Designing a minibinder against a Thorarchaeota Fe-S oxidoreductase

Our target is an Fe-S oxidoreductase from Candidatus Thorarchaeota: MTVHNYSNICKECGGYCCKQGGSLATKLEVNRIIEAGYPNKFIEISENCYITDFGEDLVCPYLKESACEIYPVRPILCRKYPIFSTNGEEHYLVHCPLTQYLSEEDITQCIEIALEVPDDLFTCAQRFLAPFDSRIDERMRKFKMERIELE

We start from this 64-residue minibinder: SLAYYLFYYRVHKGLPLHFLDIYIRALEEMRERARAAGDEEEEEEVEEILEMAREIYREKAAQQ

This is the structural model for those sequences.
């Protein structure tokens, strides 16, 4: 269960985080989404690595009316937003409209979540998403990304 | 290397046709980025992966 639901704020920003190709997830996370009653919109890319079935426009299939349809059961990579990393070594705070509503405690919680991301999920993300890097980088330039150090 | 090649082979074999099409277009962009950067090693590596993806695409398309 998520601690806090910011889906209303996502509607104000137009679902920006869901327009970056969606998310990678472990098998357990996909199973949890299915068990919660949501349709499975993931593609298996390796034994424990699944990717949302995004289109050429990089829009997550769970984005509905500018908010995440599966907000309460989002994968770990989405739950750590606005903390961002493609490699698990360099981490950034994304300064999007949602970030302005987050307390220092909320940001600290997102950092703690980021520290719990399995290393092999980052490895899978780096290798699988490399062809999309230029498209993702173009969209990420819309907001300032502040380099941070995880505690 | 063989492990790197086998990773992409298994991934491409598992992707549905519509996503593989999207993936091939992204690989073409990656090749052009490597070419523009003068990174001949990466360009050759991506070209190899791209040829593999196109062959798998044709195979999957023929099974429909």
């Amino acid at each position: 269960m998520t601690v806090h639901n910011y889906s209303n704020i996502c509607k104000e920003c137009g679902g920006y985080c869901c327009k970056q190709g969606g998310s990678l997830a472990t098998k357990l996370e996909v199973n949890r989404i299915i068990e919660a009653g949501y349709p499975n919109k993931f593609i298996e890319i390796s034994e424990n690595c699944y990717i949302t079935d995004f289109g050429e426009d990089l829009v997550c299939p769970y984005l509905k009316e500018s908010a995440c349809e599966i907000y309460p059961v989002r994968p770990i990579l989405c739950r750590k937003y606005p903390i961002f990393s493609t490699n698990g070594e360099e981490h950034y705070l994304v300064h999007c409209p949602l970030t302005q509503y987050l307390s220092e405690e909320d940001i600290t919680q997102c950092i703690e979540i980021a520290l719990e991301v399995p290393d092999d999920l980052f490895t899978c993300a780096q290798r699988f998403l490399a062809p999309f890097d230029s498209r993702i980088d173009e969209r990420m330039r819309k907001f300032k990304m502040e380099r941070i150090e995880l505690e | 290397s063989l492990a790197y090649y086998l990773f992409y082979y298994r991934v491409h074999k598992g992707l549905p046709l519509h996503f593989l099409d999207i993936y091939i277009r992204a690989l073409e962009e990656m090749r052009e980025r490597a070419r523009a950067a003068g990174d001949e090693e990466e360009e050759e590596e991506v070209e190899e992966i791209l040829e593999m993806a196109r062959e798998i695409y044709r195979e999957k398309a023929a099974q429909q």

Two binder helices and the loop between them face the target. From helix 1, F7 and Y8 meet target R127, and V11 rests on target F128. Loop residue P16 lies against target I43. Along helix 2, F19, I22, Y23, A26, L27 and M30 cover a largely nonpolar surface that includes target I43, F54, F128, P131 and F132. Binder H18 and R33 add hydrogen bonds, while R25 and E29 form salt bridges with target E56 and R135.

Every structure and outcome here comes from computation, and no affinity has been measured. Each round makes substitutions in the template, meaning the best design so far, and is judged against it.

Round 1. What happens when helix 2 takes F19Y and A26D together?

Result: Computed binding goes down sharply, and the template stays. F19 sits among target I43, F54 and F128, and A26 against target P131 and F132. The variant cannot be placed reliably, so its contacts are unknown. Burying a hydroxyl or a charge on these nonpolar surfaces is probably costly, but either substitution could be responsible.

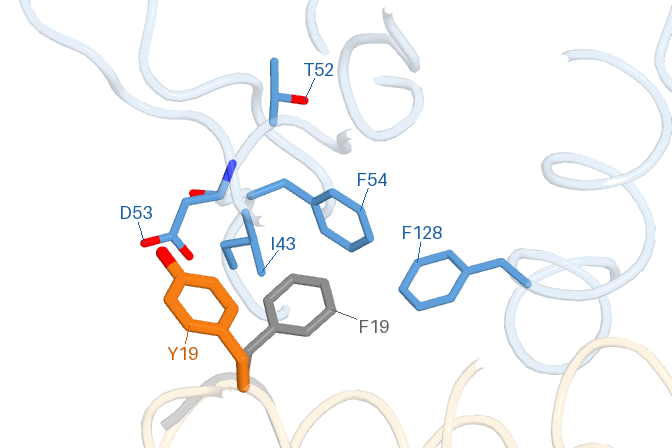
F19Y and A26D's round is shown at F19Y, overlaid on the earlier pose, with the old side chain gray, the new one orange and target residues including I43, F54 and F128 blue. Only one of the repeated predictions is pictured each time, with dashes for its possible hydrogen bonds; the text goes by what most predictions agree on, which may be fewer bonds.

Round 2. What does P16F do in the loop?

Result: It is predicted to be highly damaging and is dropped. P16 touches target I43, while the variant has no dependable docking position. Proline restricts the backbone, so it may be holding the turn that aligns the two helices.

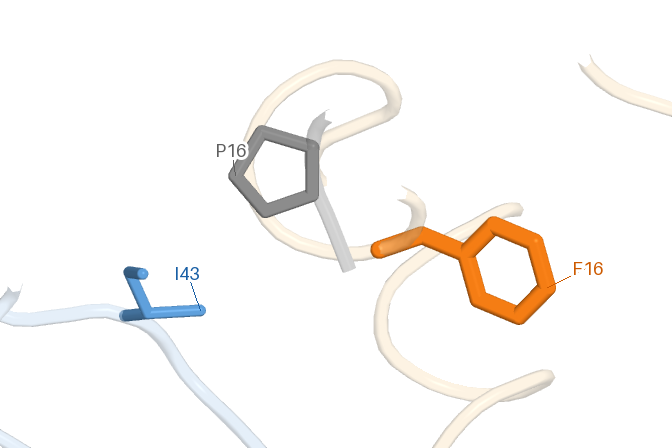
P16F, overlaid on the earlier pose, beside target I43.

Round 3. How does G14N fare at the end of helix 1?

Result: Computed binding goes up, and N14 enters the template. The glycine has no consistent contact, whereas asparagine lies against target I45 and hydrogen-bonds to its backbone. A short amide seems well suited to the exposed backbone of this target strand.

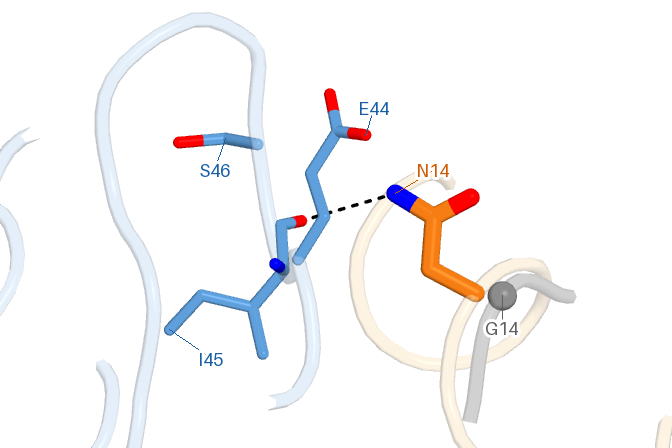
G14N beside target E44, I45 and S46.

Round 4. What would you expect from R25Q with E29W, both in helix 2?

Result: The pair is computed to be unfavorable and is not kept. The salt bridge from R25 to target E56 becomes a hydrogen bond from Q25. The bridge from E29 to target R135 disappears, with W29 only grazing target S134 and R135. Binder R33 also loses its hydrogen bond to the backbone of target A130, and binder D21 comes near the like-charged target E56. Poorer charge pairing is a plausible cause.

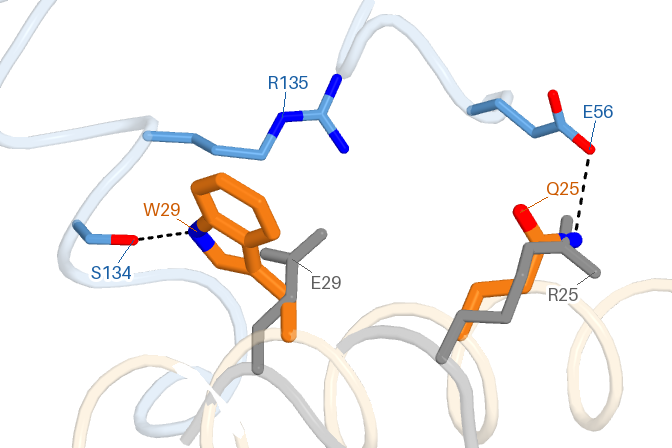
R25Q and E29W with target E56, S134 and R135.

Round 5. Where helix 1 meets the loop, what follows from N14G and L15A?

Result: They are predicted to destabilize the complex greatly, so the template stands. N14 gives up its hold on target I45, and L15 its packing against target F128. Both smaller replacements merely brush target I43. Round 3 suggests that the return to glycine explains some of the loss, but the share due to L15A is not isolated.

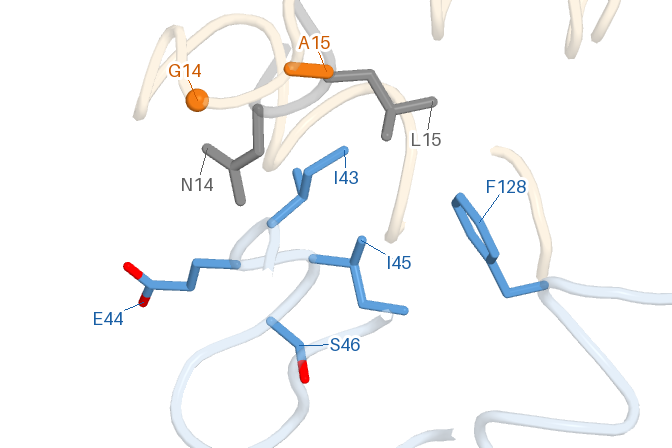
N14G and L15A with target I43, I45 and F128.

Round 6. How does helix 2 respond to A26M?

Result: Computed binding goes down steeply, and alanine stays. Methionine still touches target P131 and F132 and also reaches target R135. However, binder M30 comes away from target A130 and P131, and binder R33 loses its bond to target A130. The longer side chain appears to prop this stretch of helix off the surface.

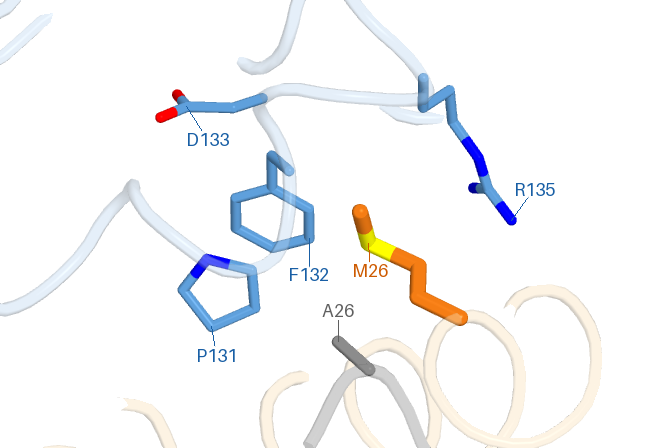
A26M among target P131, F132, D133 and R135.

Round 7. What about H18R and F19M, near the start of helix 2?

Result: This pair is predicted to be advantageous, and both are carried forward. Where H18 makes a hydrogen bond to target D53, R18 makes a salt bridge and also bonds to the backbone of target F54. M19 retains the phenylalanine's contacts with target I43, D53 and F54, though not F128. Elsewhere, binder F7 gains target S46, and binder N14 trades packing on target I45 for a bond to the backbone of target E44. A long cation suits an aspartate, but we cannot divide the credit between the substitutions.

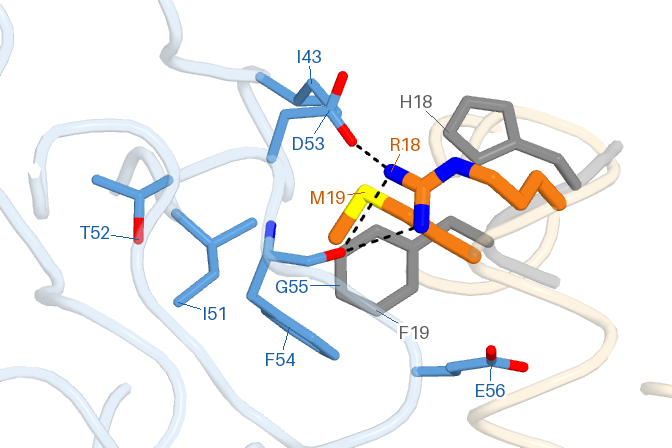
H18R and F19M with target I43, D53 and F54.

Round 8. Farther along helix 2, what is the effect of A36E?

Result: It is predicted to be neutral, and the template keeps A36. Neither side chain makes lasting contact with the target, which probably explains why the added charge matters so little.

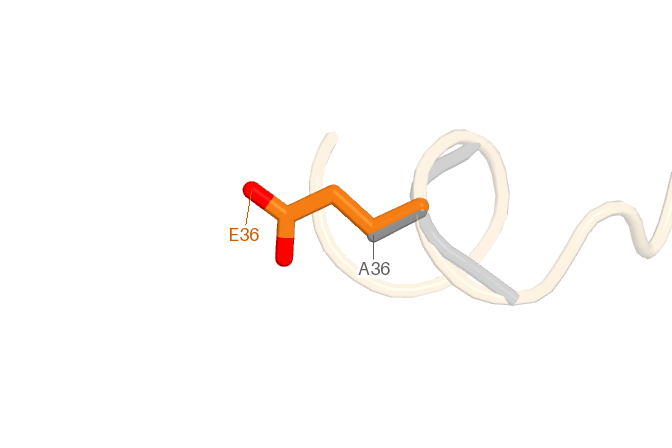
A36E, with no target residue near enough to draw.

Round 9. Suppose helix 1 receives V11W and N14Y: what then?

Result: The combination is computed to be very unfavorable and is discarded. The binder adopts a different pose. W11 touches target I51 as well as the valine's partner, F128, while Y14 lies on target R127 and F128 in place of the asparagine's bond to target E44. The added bulk may not fit the earlier arrangement.

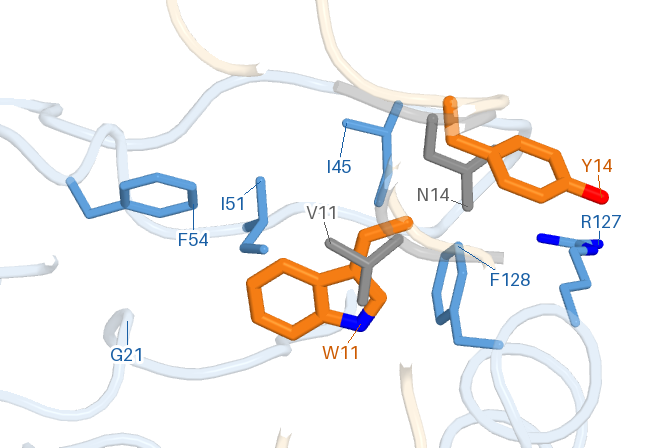
V11W and N14Y, with the old binder overlaid on the new pose, near target I45, I51, R127 and F128.

Round 10. What does F7E do in helix 1?

Result: The substitution is predicted to be strongly deleterious, and F7 remains. The ring spans target S46, C124, R127 and F128, whereas glutamate finds no steady partner. The binder shifts, bringing its Y5 onto target S46 and C124 and its Y8 onto target I45. Binder Y8 loses its bond to target R127, and binder V11 and L15 leave target F128. A carboxylate is probably a poor stand-in for a broad nonpolar ring.

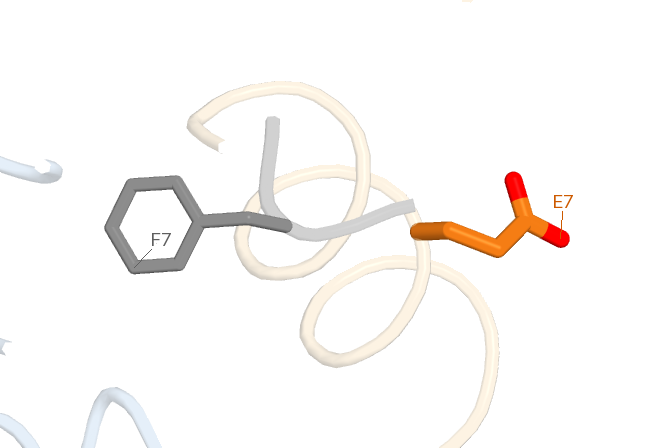
F7E, with the old binder overlaid on the new pose and no target residue near enough to draw.

Round 11. In helix 2, how does R25Y compare with the template?

Result: Computed binding is about level, so R25 is retained. In this template's model the arginine only skims target R135, and tyrosine settles against that same residue. The earlier salt bridge from R25 to target E56 is thus not a constant feature, which may explain the latitude here.

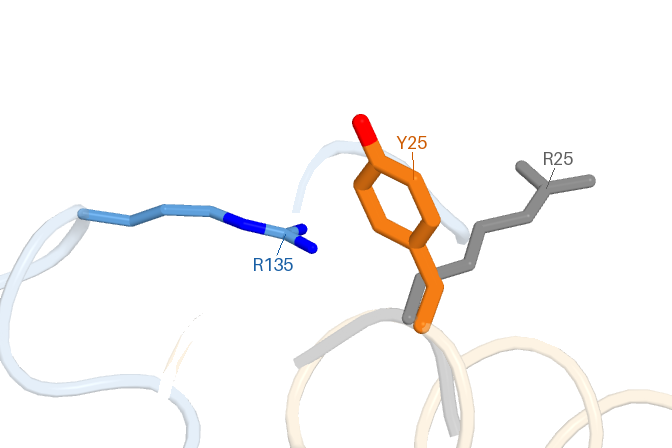
R25Y beside target R135.

Round 12. What comes of pairing F7V with R10N in helix 1?

Result: Computed binding goes down a long way, and neither is kept. Of the phenylalanine's partners, valine holds only target R127. Binder R10 lightly touches target I45, S46 and E47, and N10 just I45. Binder Y23 and R33 lose their bonds to the backbone of target F128 and A130, respectively. The missing ring is a likely contributor, although R10N may matter too.

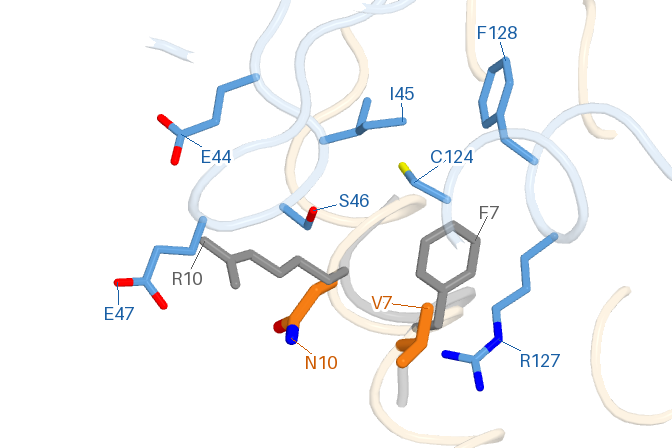
F7V and R10N with target I45, S46, E47, C124, R127 and F128.

Round 13. And if F7V comes with N14L instead?

Result: This pair is predicted to destabilize the complex severely, leaving the template unchanged. V7 scarcely reaches target R127. L14 rests on target I45, but its side chain cannot make the asparagine's hydrogen bond to target E44, and binder R33 again loses target A130. Both F7V variants fare badly, which points toward the valine without isolating it.

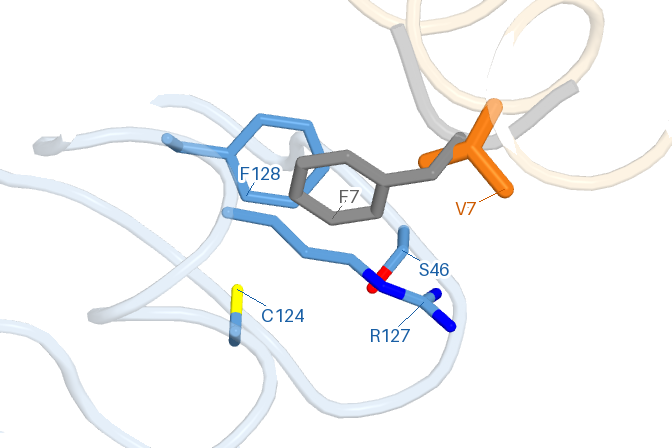
F7V with target S46, C124, R127 and F128.

Round 14. How do F7L in helix 1 and I22Y in helix 2 fare together?

Result: They are predicted to be very damaging and are set aside. Leucine maintains none of the ring's contacts. I22 touches target E56 and F132, whereas Y22 touches target G55 and E56. Binder R18, Y23 and R33 all lose hydrogen bonds to the target backbone. Being nonpolar may not be enough at position 7, though the tyrosine could also be costly.

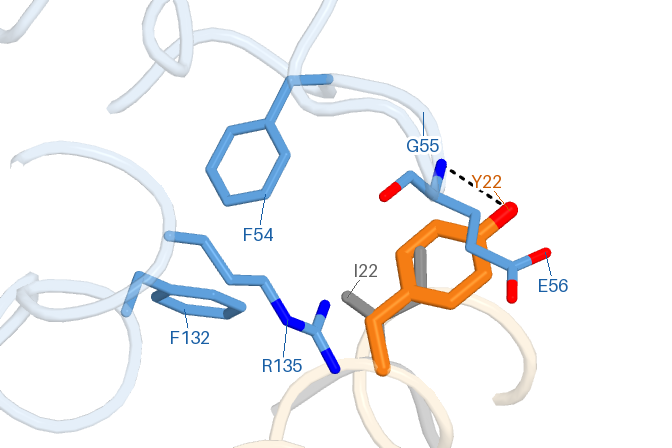
I22Y with target F54, G55, E56, F132 and R135.

Round 15. What happens in helix 1 with F7G alone?

Result: Glycine is computed to be highly unfavorable, and the template holds. The ring's contacts with target S46, C124, R127 and F128 vanish, as do the bonds from binder Y23 and R33 to target F128 and A130. With no added charge or second substitution involved, we can infer that F7 helps seat even the neighboring helix.

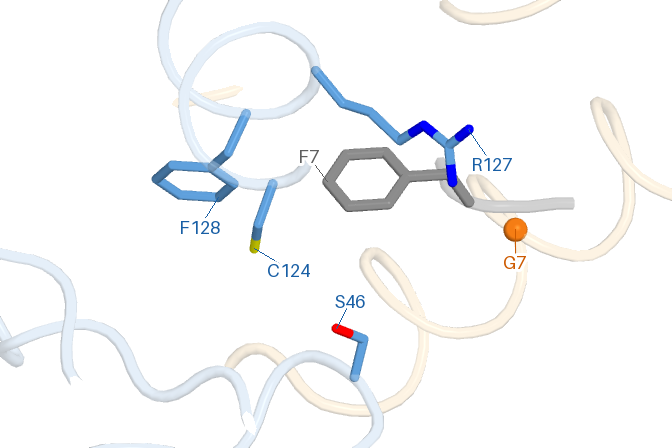
F7G with target S46, C124, R127 and F128.

Round 16. What do you expect of D21A and M30W in helix 2?

Result: Together they are predicted to stabilize the complex, and the variant becomes the template. Neither D21 nor A21 has a regular target contact. W30 covers target A130 and P131 just as methionine does, and binder N14 regains its packing on target I45. The contacts alone explain little. A flat indole may suit the target's proline, and removing D21 may ease repulsion from target E56, but neither substitution is tested alone.

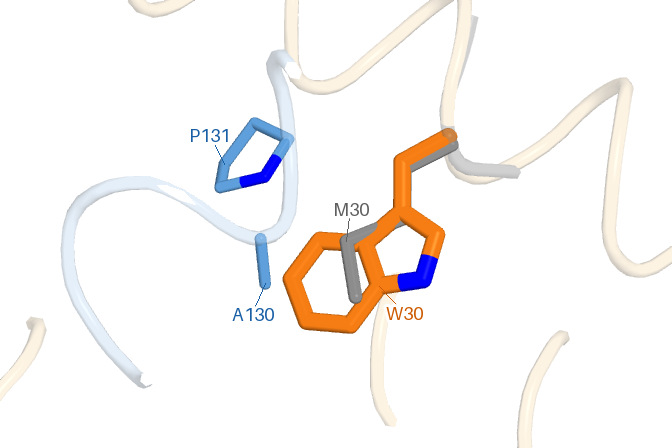
M30W beside target A130 and P131.

Round 17. At the end of helix 1, what does N14Y do by itself?

Result: It is predicted to be tolerated, with essentially no change, and N14 stays. Asparagine touches target I45 and bonds to its backbone, while tyrosine lies across target E44 and I45, perhaps making up for the bond with packing. This casts suspicion on V11W, or on the combination, in round 9, although the template has changed since then.

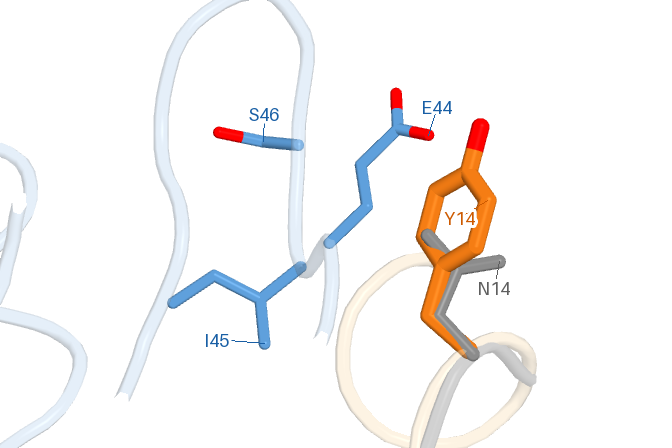
N14Y beside target E44, I45 and S46.

The best design overall comes from round 16 and carries G14N, H18R, F19M, D21A and M30W. Its computed binding is far better than that of the start, and its interface is predicted with confidence.

Its sequence is: SLAYYLFYYRVHKNLPLRMLAIYIRALEEWRERARAAGDEEEEEEVEEILEMAREIYREKAAQQ

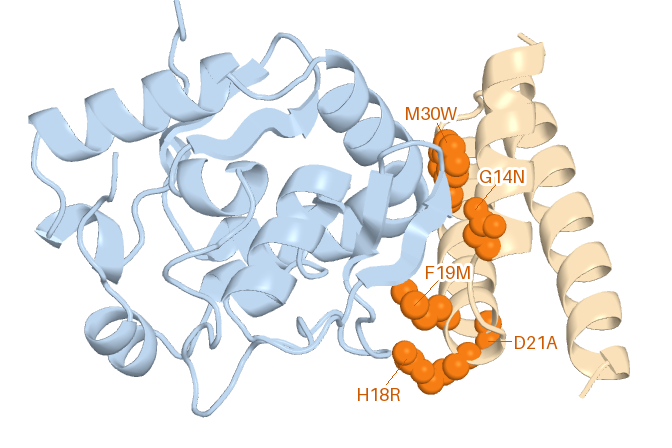
The whole final complex, with the target pale blue, the binder pale orange and side chains that differ from the start as orange spheres.

So what does this target want from a binder? The predictions favor close nonpolar cover of the target surface around F128, P131 and F132. On binder helix 1, that means phenylalanine at position 7, since every variant replacing it does far worse, with V11 and loop residue L15 alongside. On helix 2, it means I22, Y23 and L27, a small alanine at 26 and a large nonpolar residue at 30, where tryptophan is favored together with alanine at 21. In the loop, proline at 16 is preferred to phenylalanine.

Around that core, the predictions favor a side chain at binder position 14 that reaches target I45, with asparagine and tyrosine about equal, and arginine at 18 facing target D53, accompanied by methionine at 19. They also favor designs that preserve the salt bridge from binder E29 to target R135 and the hydrogen bonds from binder Y8, Y23 and R33 to the target backbone. Binder positions 25 and 36 show some freedom. The changes to avoid are removing the ring at 7 and adding bulk at 26, and, on the less certain evidence of paired substitutions, placing a charge at 26, enlarging 11 or trimming 15.